The starting design is a 64-residue helical minibinder against the NusA-like transcription termination signal-binding factor from Candidatus Diapherotrites.

Starting design: GYMELLALIRRMLAEGAINQTEHNDYMEYARRGVDTAESEEEAEEFVDDLIEVLEEYREMALNQ

Target: MKLDQSQIQLMNGLDKIANVMPRDCFVGDNSVVFLVHEEHMKKAIGKNGATIEKISKTLNKRVELFEYTKEPEKFFEKAFYRAKIEKVEIRETKNGKIALISADNTNKRIMLQNMGRLKKIKQLAKRNYEIGEVRIR

Backbone model:
Amino acid sequence: MKLDQSQIQLMNGLDKIANVMPRDCFVGDNSVVFLVHEEHMKKAIGKNGATIEKISKTLNKRVELFEYTKEPEKFFEKAFYRAKIEKVEIRETKNGKIALISADNTNKRIMLQNMGRLKKIKQLAKRNYEIGEVRIR
Amino acid sequence: GYMELLALIRRMLAEGAINQTEHNDYMEYARRGVDTAESEEEAEEFVDDLIEVLEEYREMALNQ
Repeated sequence: MKLDQSQIQLMNGLDKIANVMPRDCFVGDNSVVFLVHEEHMKKAIGKNGATIEKISKTLNKRVELFEYTKEPEKFFEKAFYRAKIEKVEIRETKNGKIALISADNTNKRIMLQNMGRLKKIKQLAKRNYEIGEVRIR
Repeated sequence: GYMELLALIRRMLAEGAINQTEHNDYMEYARRGVDTAESEEEAEEFVDDLIEVLEEYREMALNQ
């Protein structure tokens, strides 16, 4: 993973406040994104969200936590937490891996109406699972 | 079809149902979905599904 100065500062900030070293982080359009191992999620959030709120205040930015899992299918299910996903299929193509996320129309709307989050999920998937595209179907 | 989808996304921006960032994101999502489809049938299904979802979103956004 290639880190710039802002990413190093973000990682240090999370580590200092929550004693959690993120697997990945970046600045999104309207927030800071942290990808944190599943066993560290409770620690990063803190009691009643106190820790994550302190991180947000210290960074003067909205913070979005995503849970890293070993299996990409589980990552997507957790990342789209507001939606009930029927199936995650990872398809190998000549241009790399594609994730196909199946859901009913109600849950497709939930996922597709928040393009900001979808974009961050795609970025995390590319960086951490070598999945170059995410399609809702 | 695909042209209908693009027209819908443009219309949603013009109507204020979505902002410029959302418009650009939907345009890119639409393009990528078609570009990565394995067949013309798969691309058509993707486009039709997205039109349906966006029409419902548009109706919700405008009827609030």

Every structure and every effect on binding described here comes from computation, not experiment.

The binder rests its second and third helices on the target. From helix 2, Tyr26 and Tyr29 lie against target Leu112 and Met115, while Asp25 and Arg32 pair with target Lys119 and Glu133. Acidic residues in the following loop and helix 3 meet target Arg91, Arg135, Lys108 and Arg109. Each trial edits the running best binder, and only improvements are carried forward.

Trial 1 puts phenylalanine in place of Asp25, tryptophan in place of Gly33 and aspartate in place of Val53. Asp25 pairs with target Lys119, Gly33 grazes target Arg135, and Val53 touches target Arg109 and Leu112. Is this variant at least as good as the running best?

Prediction: No, it falls far short, with no reliable placement on the target. A lost salt bridge, crowding at position 33 and a charge beside leucine could each contribute.

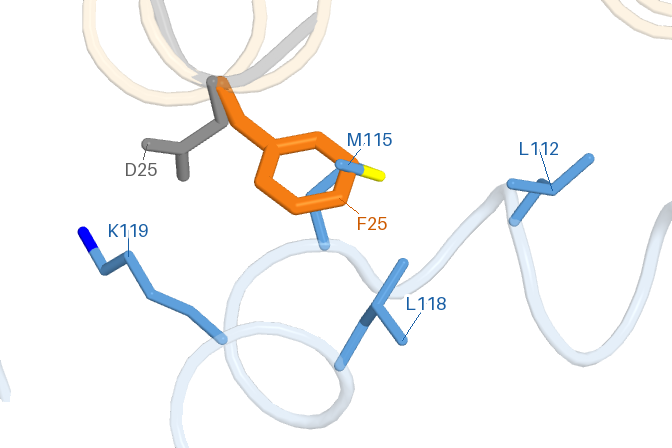
Phenylalanine (orange) in place of Asp25 (gray), overlaid on the earlier pose with target Leu112, Met115, Leu118 and Lys119 (blue). Dashes in these pictures mark polar contacts in a single prediction; the description keeps to bonds found in a majority of the models.

Trial 2 puts isoleucine in place of Val53 and methionine in place of Glu56, both in helix 3. Val53 touches target Arg109 and Leu112, and Glu56 forms a salt bridge with that arginine. For binding, is this an upgrade or a downgrade?

Prediction: An upgrade, and both edits are kept. Ile53 adds target Asn105 and Lys108 to valine's contacts, while Met56 lies against target Asn105 and Arg109. Broader nonpolar packing seems to outweigh the lost salt bridge, though neither edit can be credited alone.

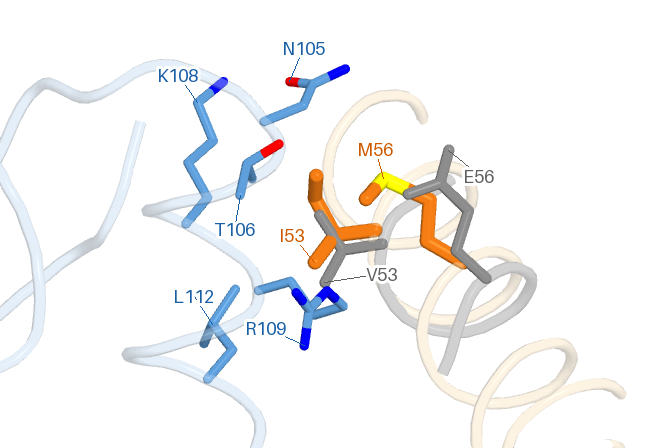
Isoleucine in place of Val53 and methionine in place of Glu56, with target Asn105, Lys108, Arg109 and Leu112.

Trial 3 puts lysine in place of Arg32, the helix 2 partner of target Glu133. Would you call this a gain or a loss for binding?

Prediction: Seemingly a loss. Lys32 still touches target Glu133, but the salt bridge is gone. Arginine's longer reach and forked tip probably matter as well as its charge.

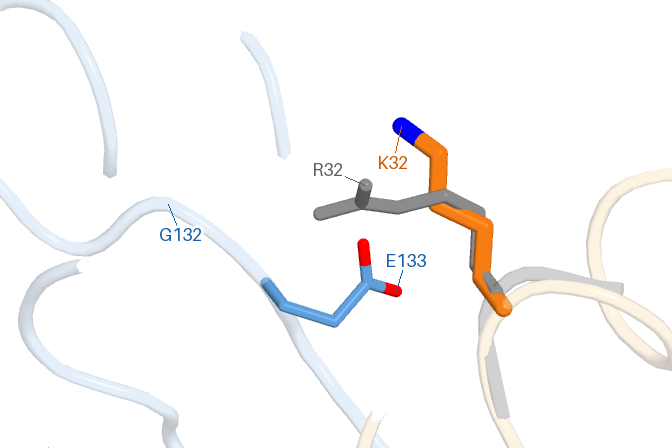
Lysine in place of Arg32, with target Gly132 and Glu133.

Trial 4 puts arginine in place of Gly33 and aspartate in place of Glu52. In the running best, Gly33's backbone hydrogen-bonds to target Arg135, and Glu52 to target Asn105. Could you say whether this change favors binding?

Prediction: No, it is strongly unfavorable, and no convincing complex emerges. Arg33 may crowd and repel target Arg135, or the shorter acid may miss its partner.

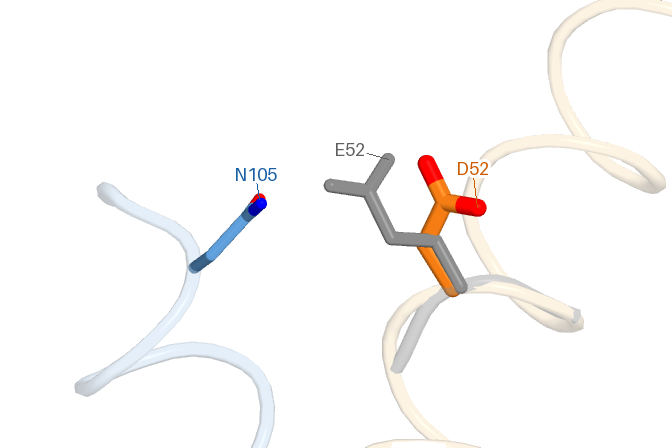
Aspartate in place of Glu52, overlaid on the earlier pose with target Asn105.

Trial 5 puts threonine in place of Tyr29 and tyrosine in place of both Asp49 and Ile53. Tyr29 covers target Leu112, Met115 and Leu118, Asp49 pairs with target Lys108, and Ile53 nestles against that lysine's helix. Does this leave binding better or worse?

Prediction: Far worse, with the binder's position uncertain. The edits plausibly hollow out one part of the interface while overfilling another.

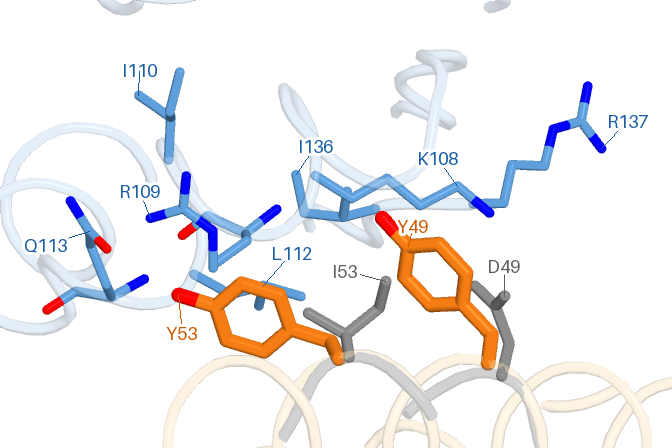
Tyrosines in place of Asp49 and Ile53, overlaid on the earlier pose with target Lys108, Arg109 and Leu112.

Trial 6 puts leucine in place of Tyr29, which both covers that nonpolar patch and hydrogen-bonds to the backbone of target Ile136. Does this variant clear the bar set by the running best?

Prediction: No, it misses by a wide margin. The binder adopts another pose, with Leu29 against target Leu3, Asp4, Gln5 and Ile8. Leucine lacks the ring and hydroxyl, suggesting that hydrophobicity alone cannot hold the original site.

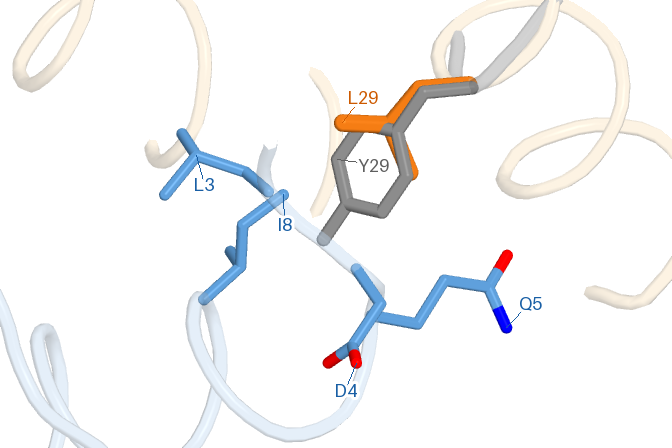
Leucine in place of Tyr29, with the earlier binder overlaid on the variant's pose beside target Leu3, Asp4, Gln5 and Ile8.

Trial 7 puts threonine in place of Gly33, whose backbone bonds to target Arg135. Is this an upgrade or a downgrade?

Prediction: A downgrade. Thr33 only brushes that arginine. Binder Phe46 gains contact with target Arg137, but binder Thr36 leaves target Ile98 and Glu133, and binder Met56 leaves target Asn105. A branched side chain probably prevents the close approach that glycine allows.

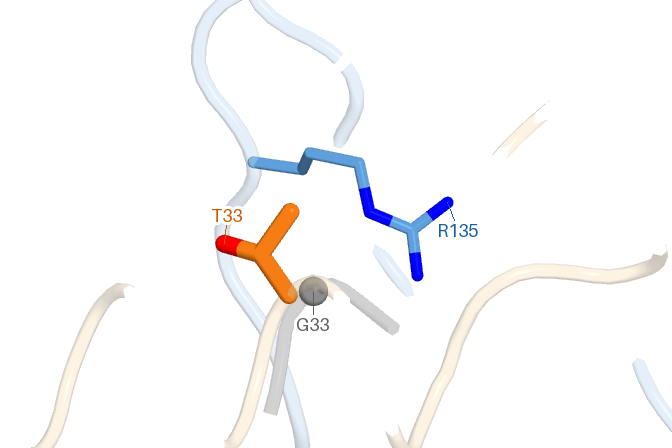
Threonine in place of Gly33, with target Arg135.

Trial 8 puts serine in place of Asp49 and leucine in place of Glu52. These helix 3 acids make a salt bridge to target Lys108 and a hydrogen bond to target Asn105, respectively. In your view, is this a gain or a loss?

Prediction: Seemingly a wash, so neither edit is kept. Ser49 hydrogen-bonds to the lysine, Leu52 skims the asparagine, and binder Thr36 loses contact with target Glu133. Neither acid appears essential.

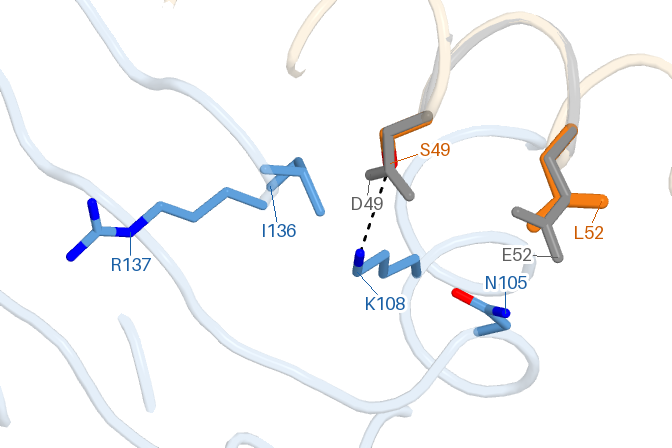
Serine in place of Asp49 and leucine in place of Glu52, with target Asn105 and Lys108.

Trial 9 puts tyrosine in place of Asp25 and tryptophan in place of Phe46. Asp25 meets target Met115 and Lys119, while Phe46, in helix 3, leans on target Arg135. Is this change favorable for binding?

Prediction: No, it is very unfavorable, and the pose is unresolved. Removing the salt bridge at position 25 is a plausible cause, although the larger ring at 46 could also interfere.

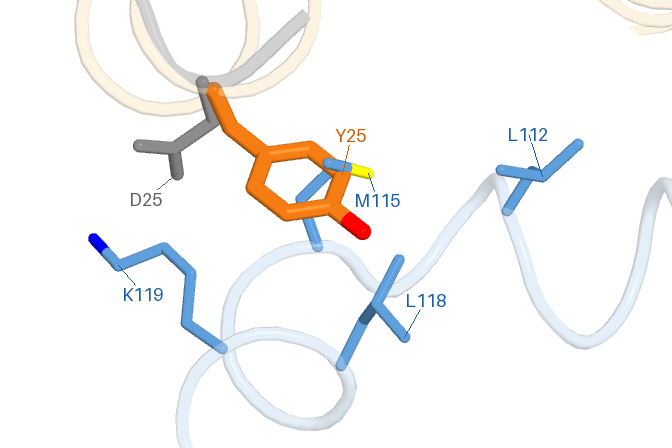
Tyrosine in place of Asp25, overlaid on the earlier pose with target Met115 and Lys119.

Trial 10 puts serine in place of Asp49, phenylalanine in place of Leu50 and isoleucine in place of Tyr57, all in helix 3. Asp49 pairs with target Lys108, Leu50 hardly reaches target Leu112, and Tyr57 rests on target Arg109 and Gln113. Is binding better or worse?

Prediction: Better, and all three edits are kept. Ser49 hydrogen-bonds to the lysine, Phe50 presses on target Leu112, and Ile57 adds that leucine to tyrosine's contacts. Binder Thr36 loses contact with target Glu133. Fuller burial of the leucine may explain the gain, but no edit is isolated.

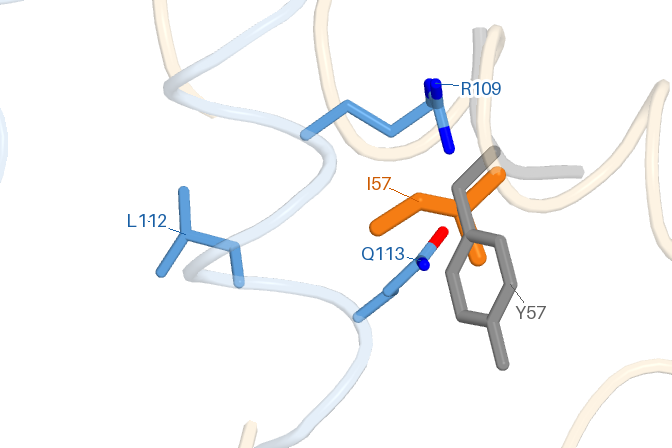
Isoleucine in place of Tyr57, with target Arg109, Leu112 and Gln113.

Trial 11 puts tryptophan in place of Tyr29, glutamine in place of Glu42 and glycine in place of Glu52. Tyr29 occupies the target's nonpolar patch, Glu42 bridges target Arg91 and Arg135, and Glu52 bonds to target Asn105. Does this variant at least match the running best?

Prediction: No, it falls far below, without a trustworthy pose. An oversized ring, lost charge pairing and a helix loosened by glycine are all possible reasons.

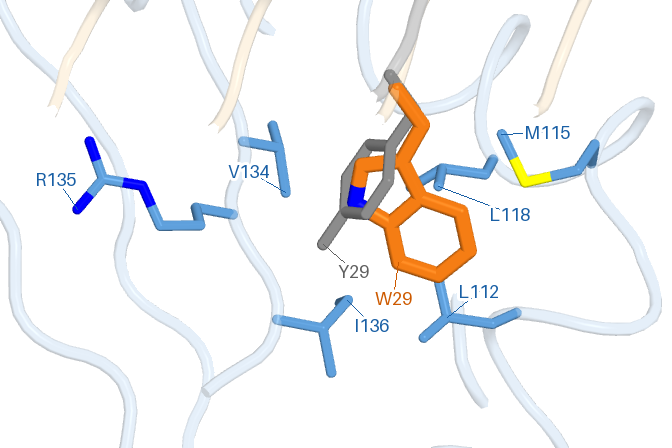
Tryptophan in place of Tyr29, overlaid on the earlier pose with target Leu112, Met115, Leu118 and Ile136.

Trial 12 puts asparagine in place of Asp25, which touches target Met115 and forms a salt bridge with target Lys119. Is it an upgrade or a downgrade?

Prediction: A large downgrade, with no dependable binding geometry. Asparagine keeps roughly the same shape, so the negative charge is probably what this position needs.

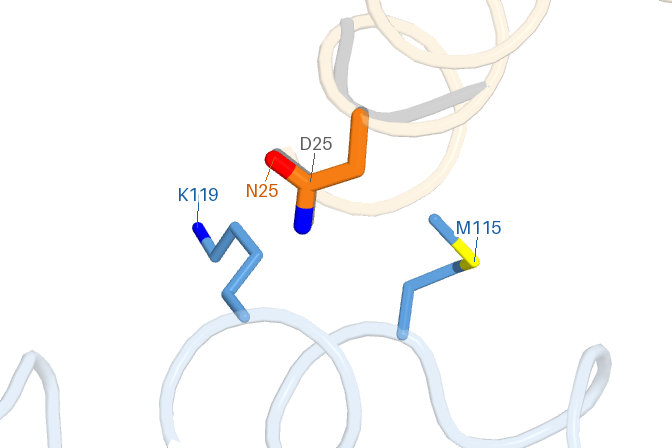
Asparagine in place of Asp25, overlaid on the earlier pose with target Met115 and Lys119.

Trial 13 puts methionine in place of Tyr29, whose ring sits among target Leu112, Met115 and Leu118. Would you expect a gain or a loss?

Prediction: Seemingly a heavy loss, and the binder finds no clear seat. A flexible nonpolar chain apparently cannot replace the rigid ring and its hydroxyl's bond to target Ile136.

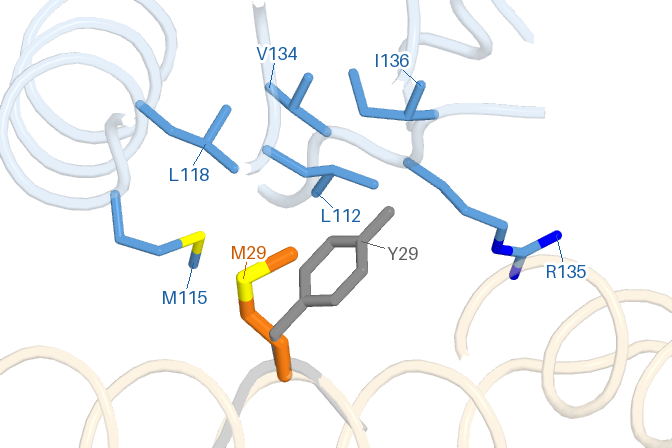
Methionine in place of Tyr29, overlaid on the earlier pose with target Leu112, Met115, Leu118 and Ile136.

Trial 14 puts tyrosine in place of Arg32 and aspartate in place of Ile53. Arg32 pairs with target Glu133, while Ile53 contacts target Asn105, Lys108, Arg109 and Leu112. Could this be a favorable change?

Prediction: No, it is sharply unfavorable, and the contacts cannot be assigned reliably. The likely costs are a missing salt bridge and an acid buried where a nonpolar side chain fits.

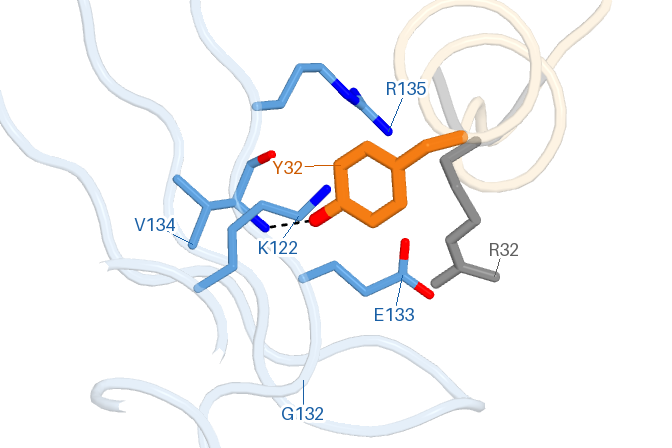
Tyrosine in place of Arg32, with target Lys122, Gly132 and Glu133.

Trial 15 puts lysine in place of Met56, which lies along target Asn105 and Arg109. Does the binder fare better or worse?

Prediction: Much worse, with no well-defined complex. Both glutamate and methionine can sit here, which points to repulsion between the new positive charge and target Arg109.

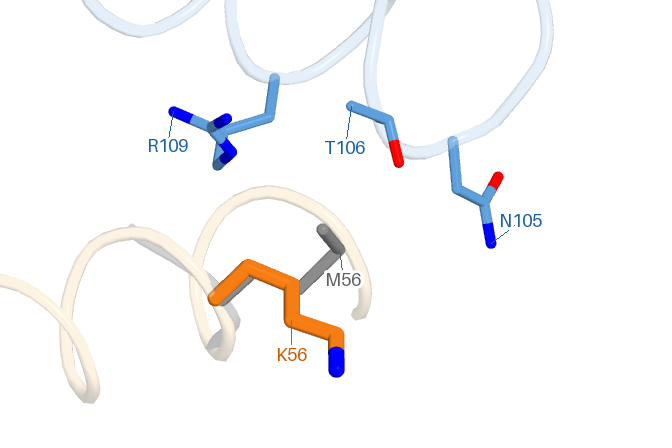
Lysine in place of Met56, overlaid on the earlier pose with target Asn105, Thr106 and Arg109.

Trial 16 puts methionine in place of Tyr29 and arginine in place of Glu52, the hydrogen-bond partners of target Ile136 and Asn105, respectively. Is this variant at least the equal of the running best?

Prediction: No, it falls far short and lacks a credible pose. Met29 alone does comparable harm in trial 13, so Arg52 offers no evident rescue, and its own effect remains unknown.

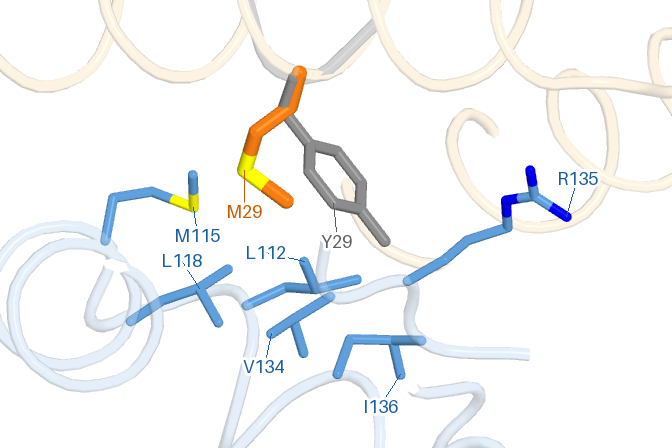
Methionine in place of Tyr29, overlaid on the earlier pose with target Leu112, Met115, Leu118 and Ile136.

Trial 17 puts tyrosine in place of Met60, which touches target Arg109 from late in helix 3. For binding, is this an upgrade or a downgrade?

Prediction: A downgrade. Tyr60 touches the same arginine, so the contacts do not explain the difference.

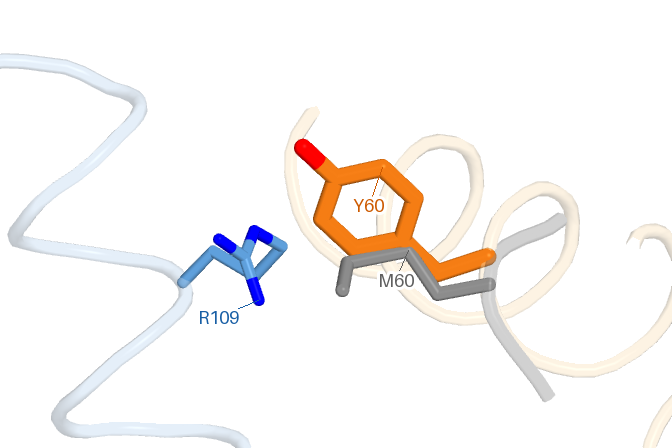
Tyrosine in place of Met60, with target Arg109.

Trial 18 puts alanine in place of His23, a helix 2 residue without lasting contact with the target. Do you see a gain or a loss?

Prediction: Seemingly a gain, and the edit is kept. Ala23 makes no consistent contact either, leaving no direct explanation at the interface. Alanine's preference for helices might steady helix 2.

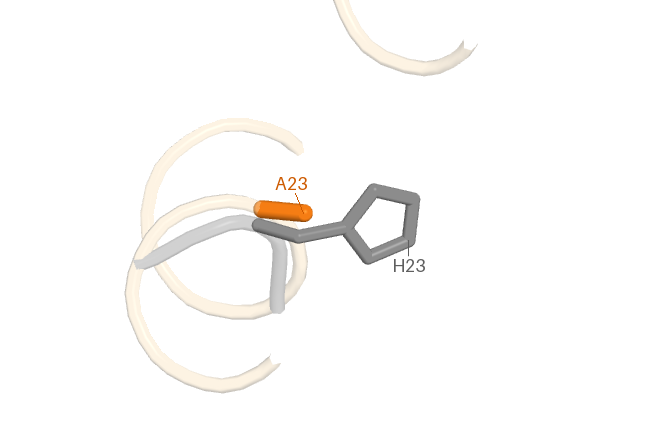
Alanine in place of His23, with no target residue near enough to draw.

Trial 19 puts alanine in place of Phe46, whose ring rests on target Arg135. Could you say whether this favors binding?

Prediction: No, it is unfavorable. Ala46 is out of regular contact with the target. Binder Tyr29 gains contacts with target Arg135, but binder Thr36 loses its hydrogen bonds to that arginine, and binder Arg32 loses its bond to target Gly132. The ring probably braces this polar network.

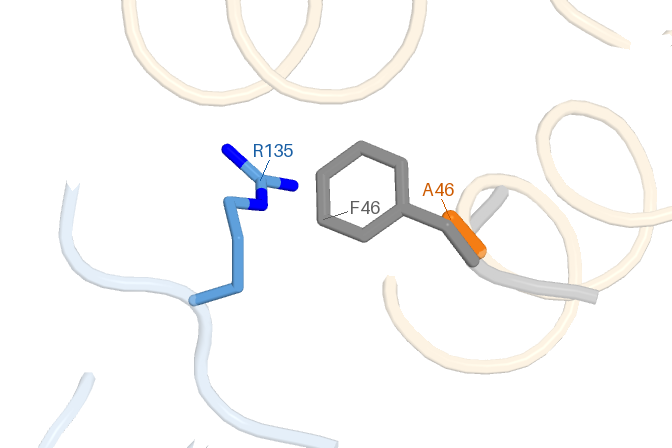
Alanine in place of Phe46, with target Arg135.

The best design overall comes from trial 18 and carries Ala23, Ser49, Phe50, Ile53, Met56 and Ile57. It is predicted to bind far better than the start, with a confidently modelled interface.

Final design: GYMELLALIRRMLAEGAINQTEANDYMEYARRGVDTAESEEEAEEFVDSFIEILEMIREMALNQ

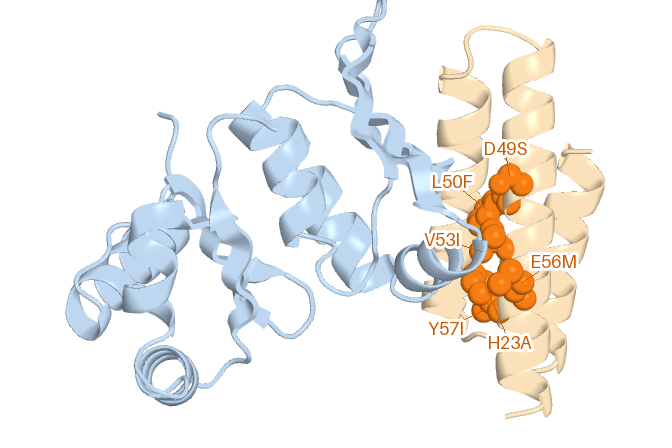
The final complex, with the target pale blue, the binder pale orange and the side chains that differ from the start as orange spheres.

On binder helix 2, the predictions favor precise chemistry: an acid at 25 for target Lys119, tyrosine at 29 for the target's nonpolar patch and Ile136 backbone, arginine at 32 for target Glu133, and glycine at 33 beside target Arg135. Away from the interface, they prefer alanine to histidine at 23.

On helix 3, they favor phenylalanine at 46 against target Arg135 and a nonpolar face of Phe50, Ile53, Met56, Ile57 and Met60 around target Leu112 and Arg109, although the gains on that face come from combined edits. Binder positions 49 and 52 look more tolerant. The predictions argue against neutralizing Asp25, replacing Tyr29 or Arg32, enlarging Gly33, trimming Phe46 to alanine, or introducing lysine at 56 or tyrosine at 60. Aspartate at 53 is also suspect, though it is never tried alone.